# Designing a minibinder for a putative pterin-4-alpha-carbinolamine dehydratase

The target is a putative pterin-4-alpha-carbinolamine dehydratase from unclassified Armatimonadota, possibly just one domain of it.

Target sequence: MERRKLDPHEIETMLPTLGGWSYNGEQIRKTFKFGSYKDGLVFAVAVGQLADRMDHHPDLFIGYQRVEVGLNTHDLGGISTFDFELARQIESLV

Starting minibinder: DSEIYEMLISKTFERKGDTYELHVFFLKDDKGKYLVFHLESSNGSSTTVKIPESFLSDPEGKKETFEVLKQLAKLYGVEIKFNNN

The two are predicted to dock like this:
Amino acid sequence: MERRKLDPHEIETMLPTLGGWSYNGEQIRKTFKFGSYKDGLVFAVAVGQLADRMDHHPDLFIGYQRVEVGLNTHDLGGISTFDFELARQIESLV
Amino acid sequence: DSEIYEMLISKTFERKGDTYELHVFFLKDDKGKYLVFHLESSNGSSTTVKIPESFLSDPEGKKETFEVLKQLAKLYGVEIKFNNN
Repeated sequence: MERRKLDPHEIETMLPTLGGWSYNGEQIRKTFKFGSYKDGLVFAVAVGQLADRMDHHPDLFIGYQRVEVGLNTHDLGGISTFDFELARQIESLV
Repeated sequence: DSEIYEMLISKTFERKGDTYELHVFFLKDDKGKYLVFHLESSNGSSTTVKIPESFLSDPEGKKETFEVLKQLAKLYGVEIKFNNN
């Protein structure tokens, strides 16, 4: 997979393929809900493992029974192919 | 309008040819107080994990939270320890 910056049209076209993800102009984002705080923490560790494997890292907010995931590619100044690939891998955890 | 009011961990380390900075700290802003795990690489990538401080008032929640942060740091090859654990 080539690591490249996506234009706004590409983002708009690819976003529906992920299910429940949105774009706020800076990141693609999704909130994952869990039955407990502990389950959210377990999910965060699993996401960290995927991120390390790809060498591509999300931002996480860990709430009481939710984890908000945000993805972008800082050195490319936007959203890249890797943001969408990591999002797809994260979806496989749930 | 945010302020770091306690730094728990500040480490610099090398991994796979990049320099990483890991900071774990308490942050406050006009919306609340948070525990933050921030990892930044010389290649320009970064990650932030942010957790409301109120979740640490429960002793079991505090233990689970710090254990997860230690596990996340370990993925990058760095071991961290917190006071009171």

Every structure and effect described here comes from a computer prediction, and none is measured.

## The fourth strand and the neighboring helices

The first candidate carries V49Y/Q71F. Val49, on the binder's fourth strand, rests against the target's Leu60 and Ile62, while Gln71, on its second helix, grazes the target's Val45. Predicted binding is much weaker, and no reliable bound arrangement emerges. Two new aromatic rings may be more than this surface can accommodate, though either could be responsible.

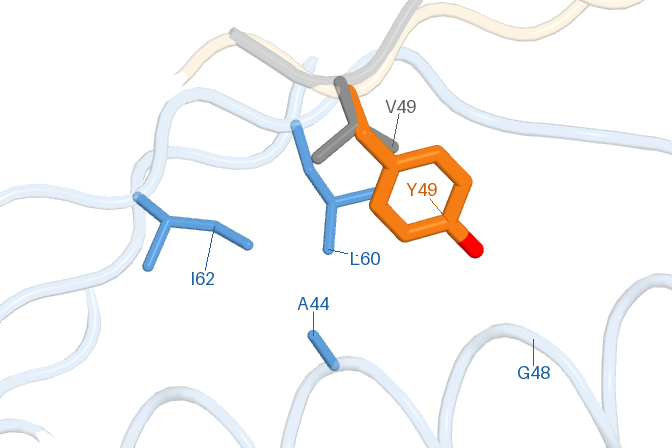
V49Y is shown with the old side chain in gray, the new one in orange, and the target's Ala44, Gly48, Leu60 and Ile62 in blue. Each close-up shows one of several predicted models, with close polar atoms joined by dashes; the text follows the consensus of the predictions, so the two can differ.

Next comes T48K/T65I. The binder's Thr48 uses its backbone to hydrogen bond with the target's Asp59 and Leu60, and Thr65, on the second helix, hydrogen bonds to the target's Tyr37. This candidate is predicted to bind far more weakly, with its position uncertain. Isoleucine cannot replace threonine's hydroxyl, and lysine favors a strand less than threonine does, so both mutations plausibly cost something.

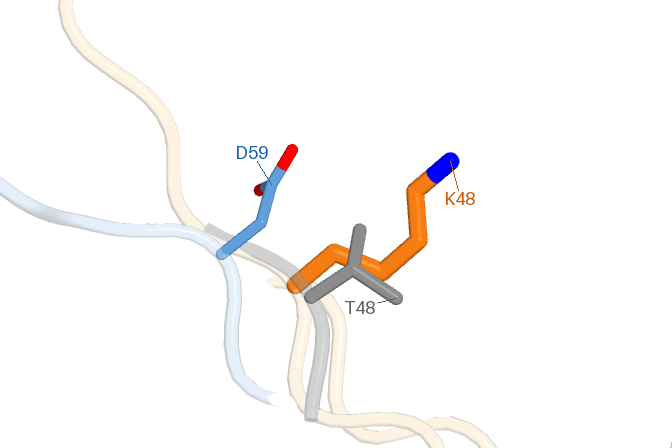
T48K appears beside the target's Asp59.

R15S/F55Y changes Arg15, which forms a salt bridge from the binder's first strand to the target's Asp52, and Phe55, which lies on the first helix against the target's Tyr37, Gly63 and Tyr64. The pair is expected to bind more weakly, and its placement is unclear. Serine gives up the positive charge, while tyrosine adds a hydroxyl that might be awkward to bury.

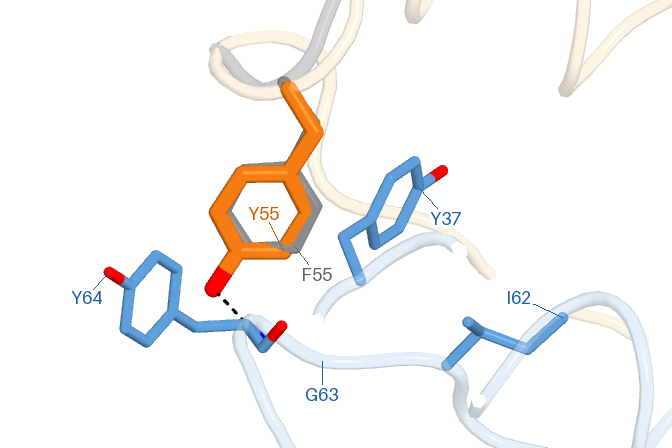
F55Y is drawn among the target's Tyr37, Ile62, Gly63 and Tyr64.

In K50F/E64K, the binder's Lys50 starts out pairing its backbone with the target's Leu60 and Ile62 and leaning on Phe61. Glu64, on the second helix, touches the target's Lys38. The prediction is for weaker binding. Phe50 keeps the same contacts, but Lys64 loses the one with Lys38 and only brushes the target's Leu41. Repulsion between the two lysines is a possible cause.

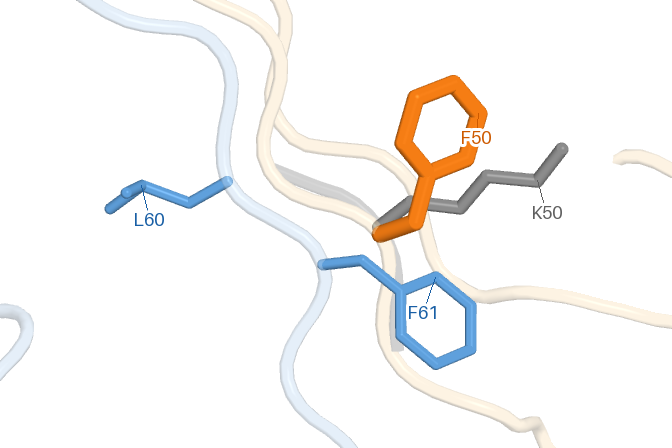
K50F sits next to the target's Leu60 and Phe61.

## The helix face and the polar rim

T65L/L72Y alters two residues on the binder's second helix: Thr65, the hydrogen bond partner of the target's Tyr37, and Leu72, which lightly touches the target's Ala44, Val45 and Gly48. This candidate is predicted to bind more weakly than the parent sequence. Tyr72 gains a hydrogen bond to the Ala44 backbone and settles against the target's Gly48 and Leu60, while Leu65 only skims Tyr37 and Leu41. The new contacts may fail to repay the lost hydrogen bond, or the larger ring may strain the fit.

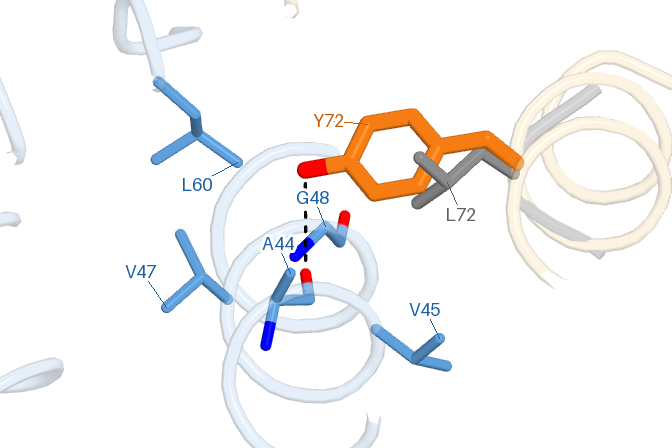
L72Y faces the target's Ala44, Val45, Val47, Gly48 and Leu60.

R15F/Y76V replaces the binder's Arg15, paired with the target's Asp52, and Tyr76, which sits on the second helix and both touches and hydrogen bonds to the target's His57. Modelled binding becomes much weaker, with no dependable docking position. Neither new side chain can form its predecessor's polar bond, and valine is far shorter than tyrosine, so two anchors probably go at once.

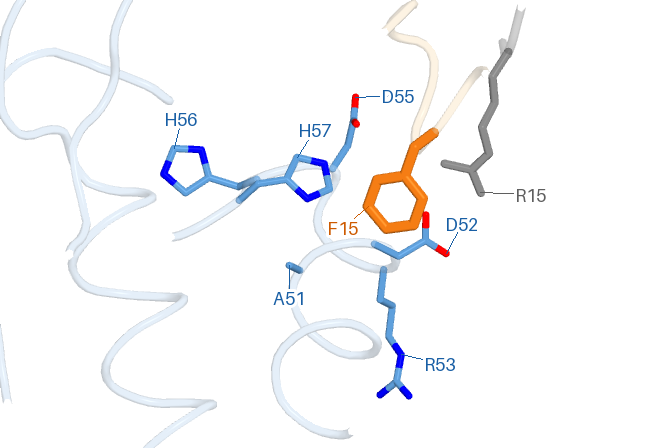
R15F, overlaid on the parent's pose, is shown near the target's Ala51, Asp52, Arg53, Asp55, His56 and His57.

With N43S/T48H, the mutations fall on the binder's loop residue Asn43, in faint contact with the target's Asp55 and Asp75, and on Thr48, bonded through its backbone to Asp59 and Leu60. The result is predicted to bind more weakly. Ser43 has no consistent partner. His48 keeps the Leu60 bond but loses the one to Asp59, and the adjacent Thr47 no longer bonds to the backbone of the target's Pro58. This suggests that a side chain swap can loosen backbone pairing nearby.

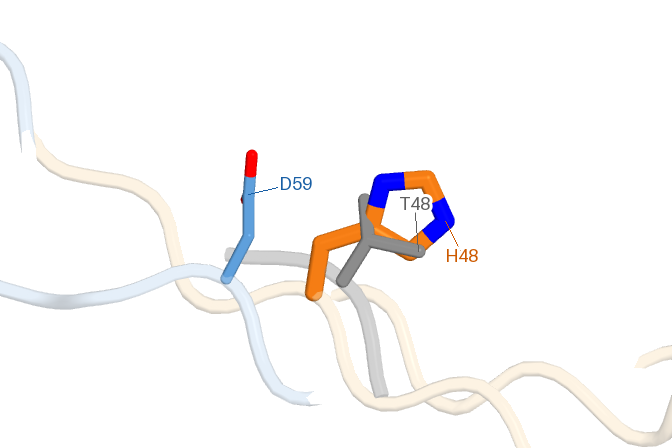
T48H is pictured with the target's Asp59.

E64I/Y76M acts at both ends of the binder's second helix, where Glu64 meets the target's Lys38 and Tyr76 meets His57. Weaker binding is predicted, and the binder cannot be placed with confidence. Methionine lacks tyrosine's ring and hydroxyl, which may matter beside a histidine, but the effect cannot be separated from that of Ile64.

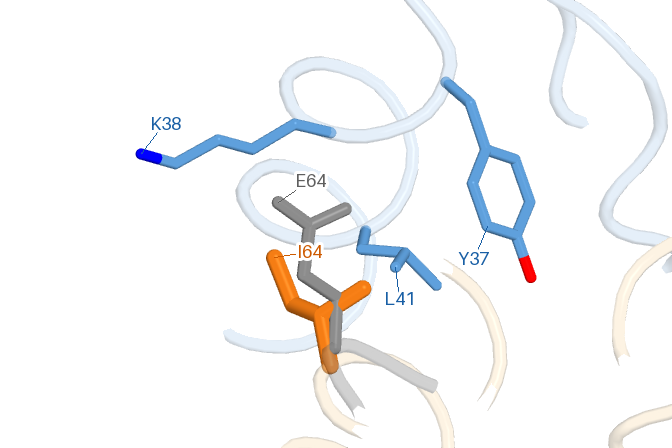
E64I lies near the target's Tyr37, Lys38 and Leu41.

## Around the target's His57 and Leu60

S45D/V49I changes the binder's fourth strand twice. Ser45 makes only glancing contact with the target's His57, and Val49 rests on Leu60 and Ile62. This candidate is predicted to bind much more tightly, and it becomes the parent sequence.

Asp45 hydrogen bonds to both the side chain and backbone of His57 and touches the target's His56, despite lying near the negative Asp55. Ile49 keeps valine's partners with one more carbon. Elsewhere on the binder, Ser46 gains a hydrogen bond to the target's His74, Leu75 reaches Asp52, and Tyr76 reaches Gly48 while losing its hydrogen bond to His57. A firmer hold on the histidine loop and a fuller hydrophobic contact could both contribute.

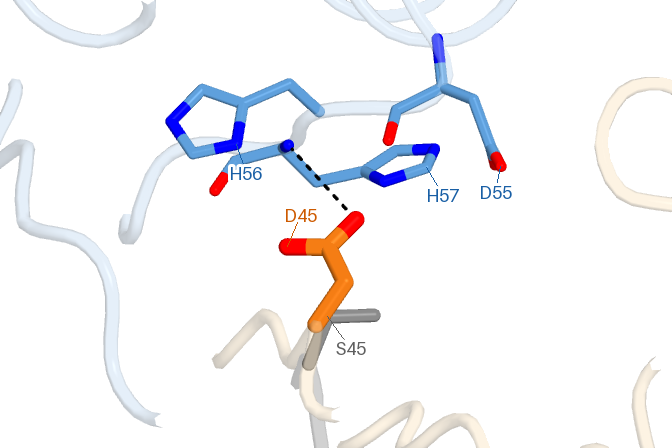
S45D is drawn with the target's Asp55, His56 and His57.

On this new parent, E64L/Y76M replaces the binder's Glu64, still against the target's Lys38, and Tyr76, now spanning Gly48, Asp52 and His57. Predicted binding is far weaker. Leu64 touches both Lys38 and Leu41, but Met76 retains only His57. The binder also loses the hydrogen bond from Asp45 to the His57 side chain and the contact between Leu75 and Asp52. Since the losses cluster around position 76, the tyrosine ring may be supporting that whole corner.

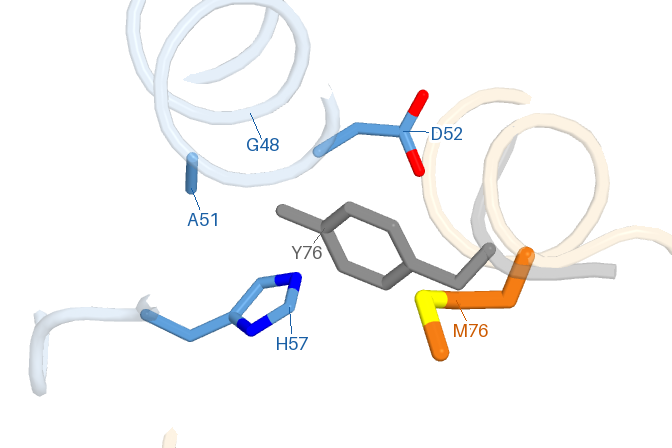
Y76M is shown among the target's Gly48, Ala51, Asp52 and His57.

T47S/L75W trims one side chain and enlarges another. The binder's Thr47 touches the target's His57 and bonds to the Pro58 backbone, while Leu75, on the second helix, covers Gly48, Gln49 and Asp52. The candidate is expected to bind more weakly. Both replacements keep those partners, though the binder's Tyr76 loses touch with Gly48. Tryptophan may crowd its neighbor, but the contacts offer little firm explanation.

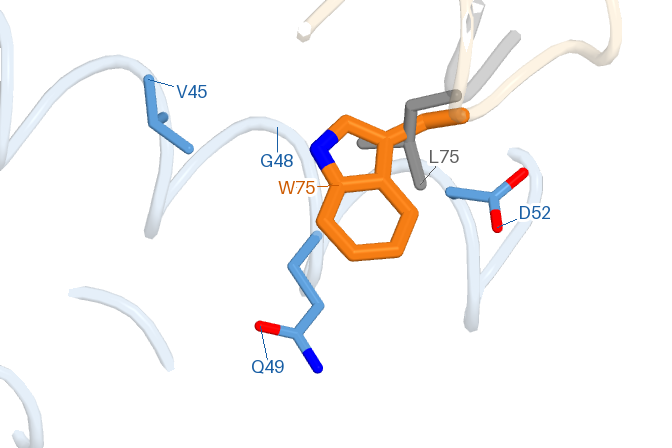
L75W faces the target's Val45, Gly48, Gln49 and Asp52.

P52F/V68I enlarges the binder's Pro52, which ends the fourth strand against the target's Phe61, and Val68, which meets Leu41 and Val45 from the second helix. Together they are predicted to bind much more weakly. Each keeps its contacts, yet further along the helix Leu75 loses the target's Asp52, and Tyr76 loses Gly48 and Asp52 while regaining its His57 hydrogen bond. Extra bulk, or the loss of proline's rigidity, may shift how the helix sits.

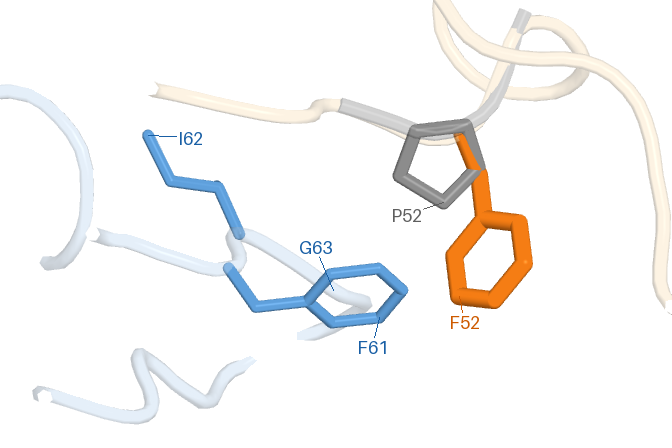
P52F appears beside the target's Phe61, Ile62 and Gly63.

## The target's acidic patch and the helix leading to it

Y20F/E64W involves Tyr20, which hydrogen bonds from the binder's second strand to the target's Asp55, and Glu64, next to the target's Lys38. The computed outcome is much weaker binding, without a trustworthy bound structure. Phenylalanine leaves Asp55 without that hydrogen bond donor, and tryptophan may be too large at position 64.

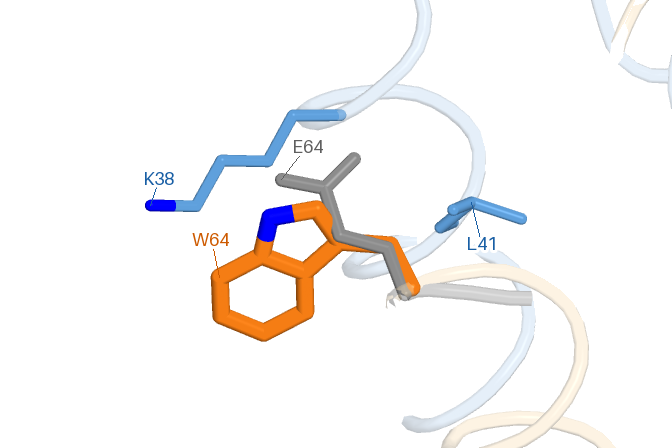
E64W is drawn with the target's Lys38 and Leu41.

R15F/L75I removes the binder's Arg15, the salt bridge partner of the target's Asp52, and reshapes Leu75, which lies over Gly48, Gln49 and Asp52. It is predicted to bind far more weakly, and its position is unresolved. Every candidate lacking Arg15 has lost ground, which points toward the salt bridge, although each carries a second mutation.

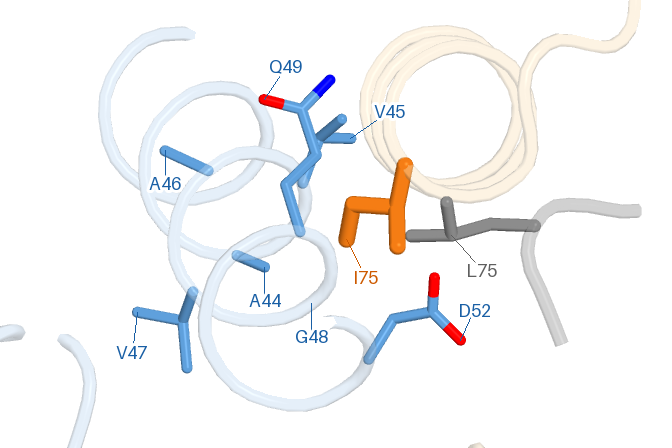
L75I, superimposed on the parent's pose, is shown along the target's helix from Ala44 to Gln49 and near Asp52.

D45N/I49L makes two conservative swaps. The binder's Asp45 holds the target's His57 through hydrogen bonds and touches His56, close to Asp55, while Ile49 sits on Leu60 and Ile62. Binding is predicted to be much weaker, and no convincing complex forms. Asparagine has aspartate's shape without its charge, and leucine branches further from the backbone than isoleucine or valine. The charge, the branching or both appear to matter.

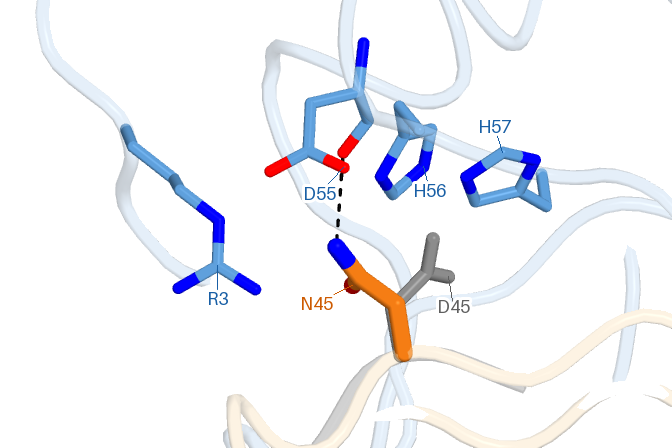
D45N is shown near the target's Arg3, Asp55, His56 and His57.

Y20R/N83P changes the binder's Tyr20, hydrogen bonded to the target's Asp55, and Asn83, a loop residue near the C terminus with no regular target contact. This candidate is predicted to bind more tightly and takes over as the parent sequence.

Arg20 forms a salt bridge with Asp55. The binder's Lys16 also joins in, touching Asp55 and making both a salt bridge and a hydrogen bond to the backbone of the target's Asp52, which Leu75 no longer reaches. Positive charge on this acidic patch is the likely benefit. Pro83 stays clear of the target, though an indirect effect is possible.

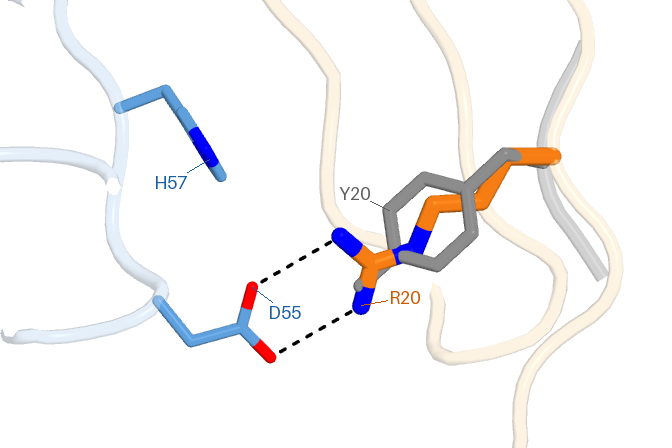
Y20R is pictured with the target's Asp55 and His57.

E64L/L75I replaces the binder's Glu64, against the target's Lys38, and Leu75, which now touches only Gln49. Predicted binding is about the same, so the parent sequence stays. Leu64 adds contact with the target's Leu41 and Ile75 with Asp52, while the binder's Ser46 loses its bond to His74. Both mutations look tolerable here, suggesting that Y76M and R15F drove the large losses in their earlier pairings, although the parent has since changed.

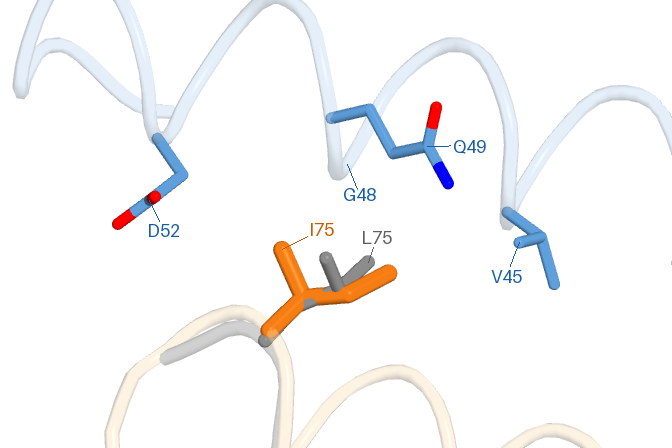
L75I faces the target's Val45, Gly48, Gln49 and Asp52.

## What this target asks of a binder

The best design overall carries Y20R/S45D/V49I/N83P. It is predicted to bind much more tightly than the starting minibinder, with a confidently modelled interface.

Final sequence: DSEIYEMLISKTFERKGDTRELHVFFLKDDKGKYLVFHLESSNGDSTTIKIPESFLSDPEGKKETFEVLKQLAKLYGVEIKFPNN

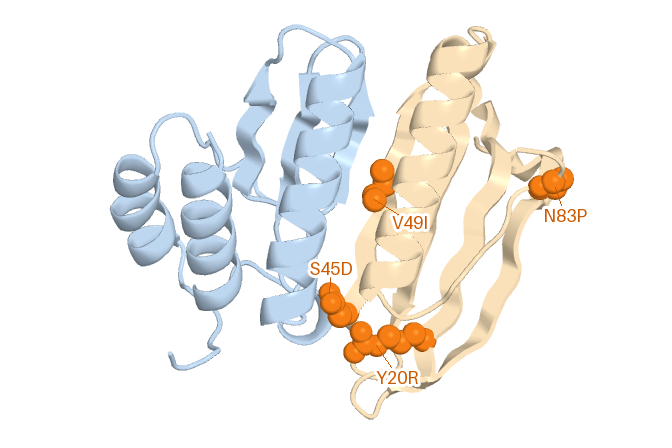
The final complex is shown with the target in pale blue, the binder in pale orange, and side chains that differ from the start as orange spheres.

The predictions favor a binder strand whose backbone, at Thr48 and Lys50, pairs with the target's Asp59, Leu60 and Ile62. Position 49 suits a compact hydrophobic residue branched near the backbone, with isoleucine in the best design. The binder's Tyr34, Pro52 and Phe55 extend this contact over the target's Phe61, Tyr37 and Tyr64.

At the polar rim, the predictions favor positive side chains at binder positions 15, 16 and 20, facing the target's Asp52 and Asp55. The target's His57 is best served by aspartate at 45, threonine at 47 and tyrosine at 76. Along the binder's second helix, Thr65 supplies a hydroxyl for the target's Tyr37 and Val68 fits against Leu41 and Val45, while positions 64 and 75 seem to accept medium-sized aliphatic residues.

The predictions argue against removing Arg15, Thr48, Thr65 or Tyr76 from the binder, placing lysine opposite the target's Lys38, or adding large rings at positions 49, 52, 64 and 75. Because every candidate carries two mutations, each preference for a single position remains an inference.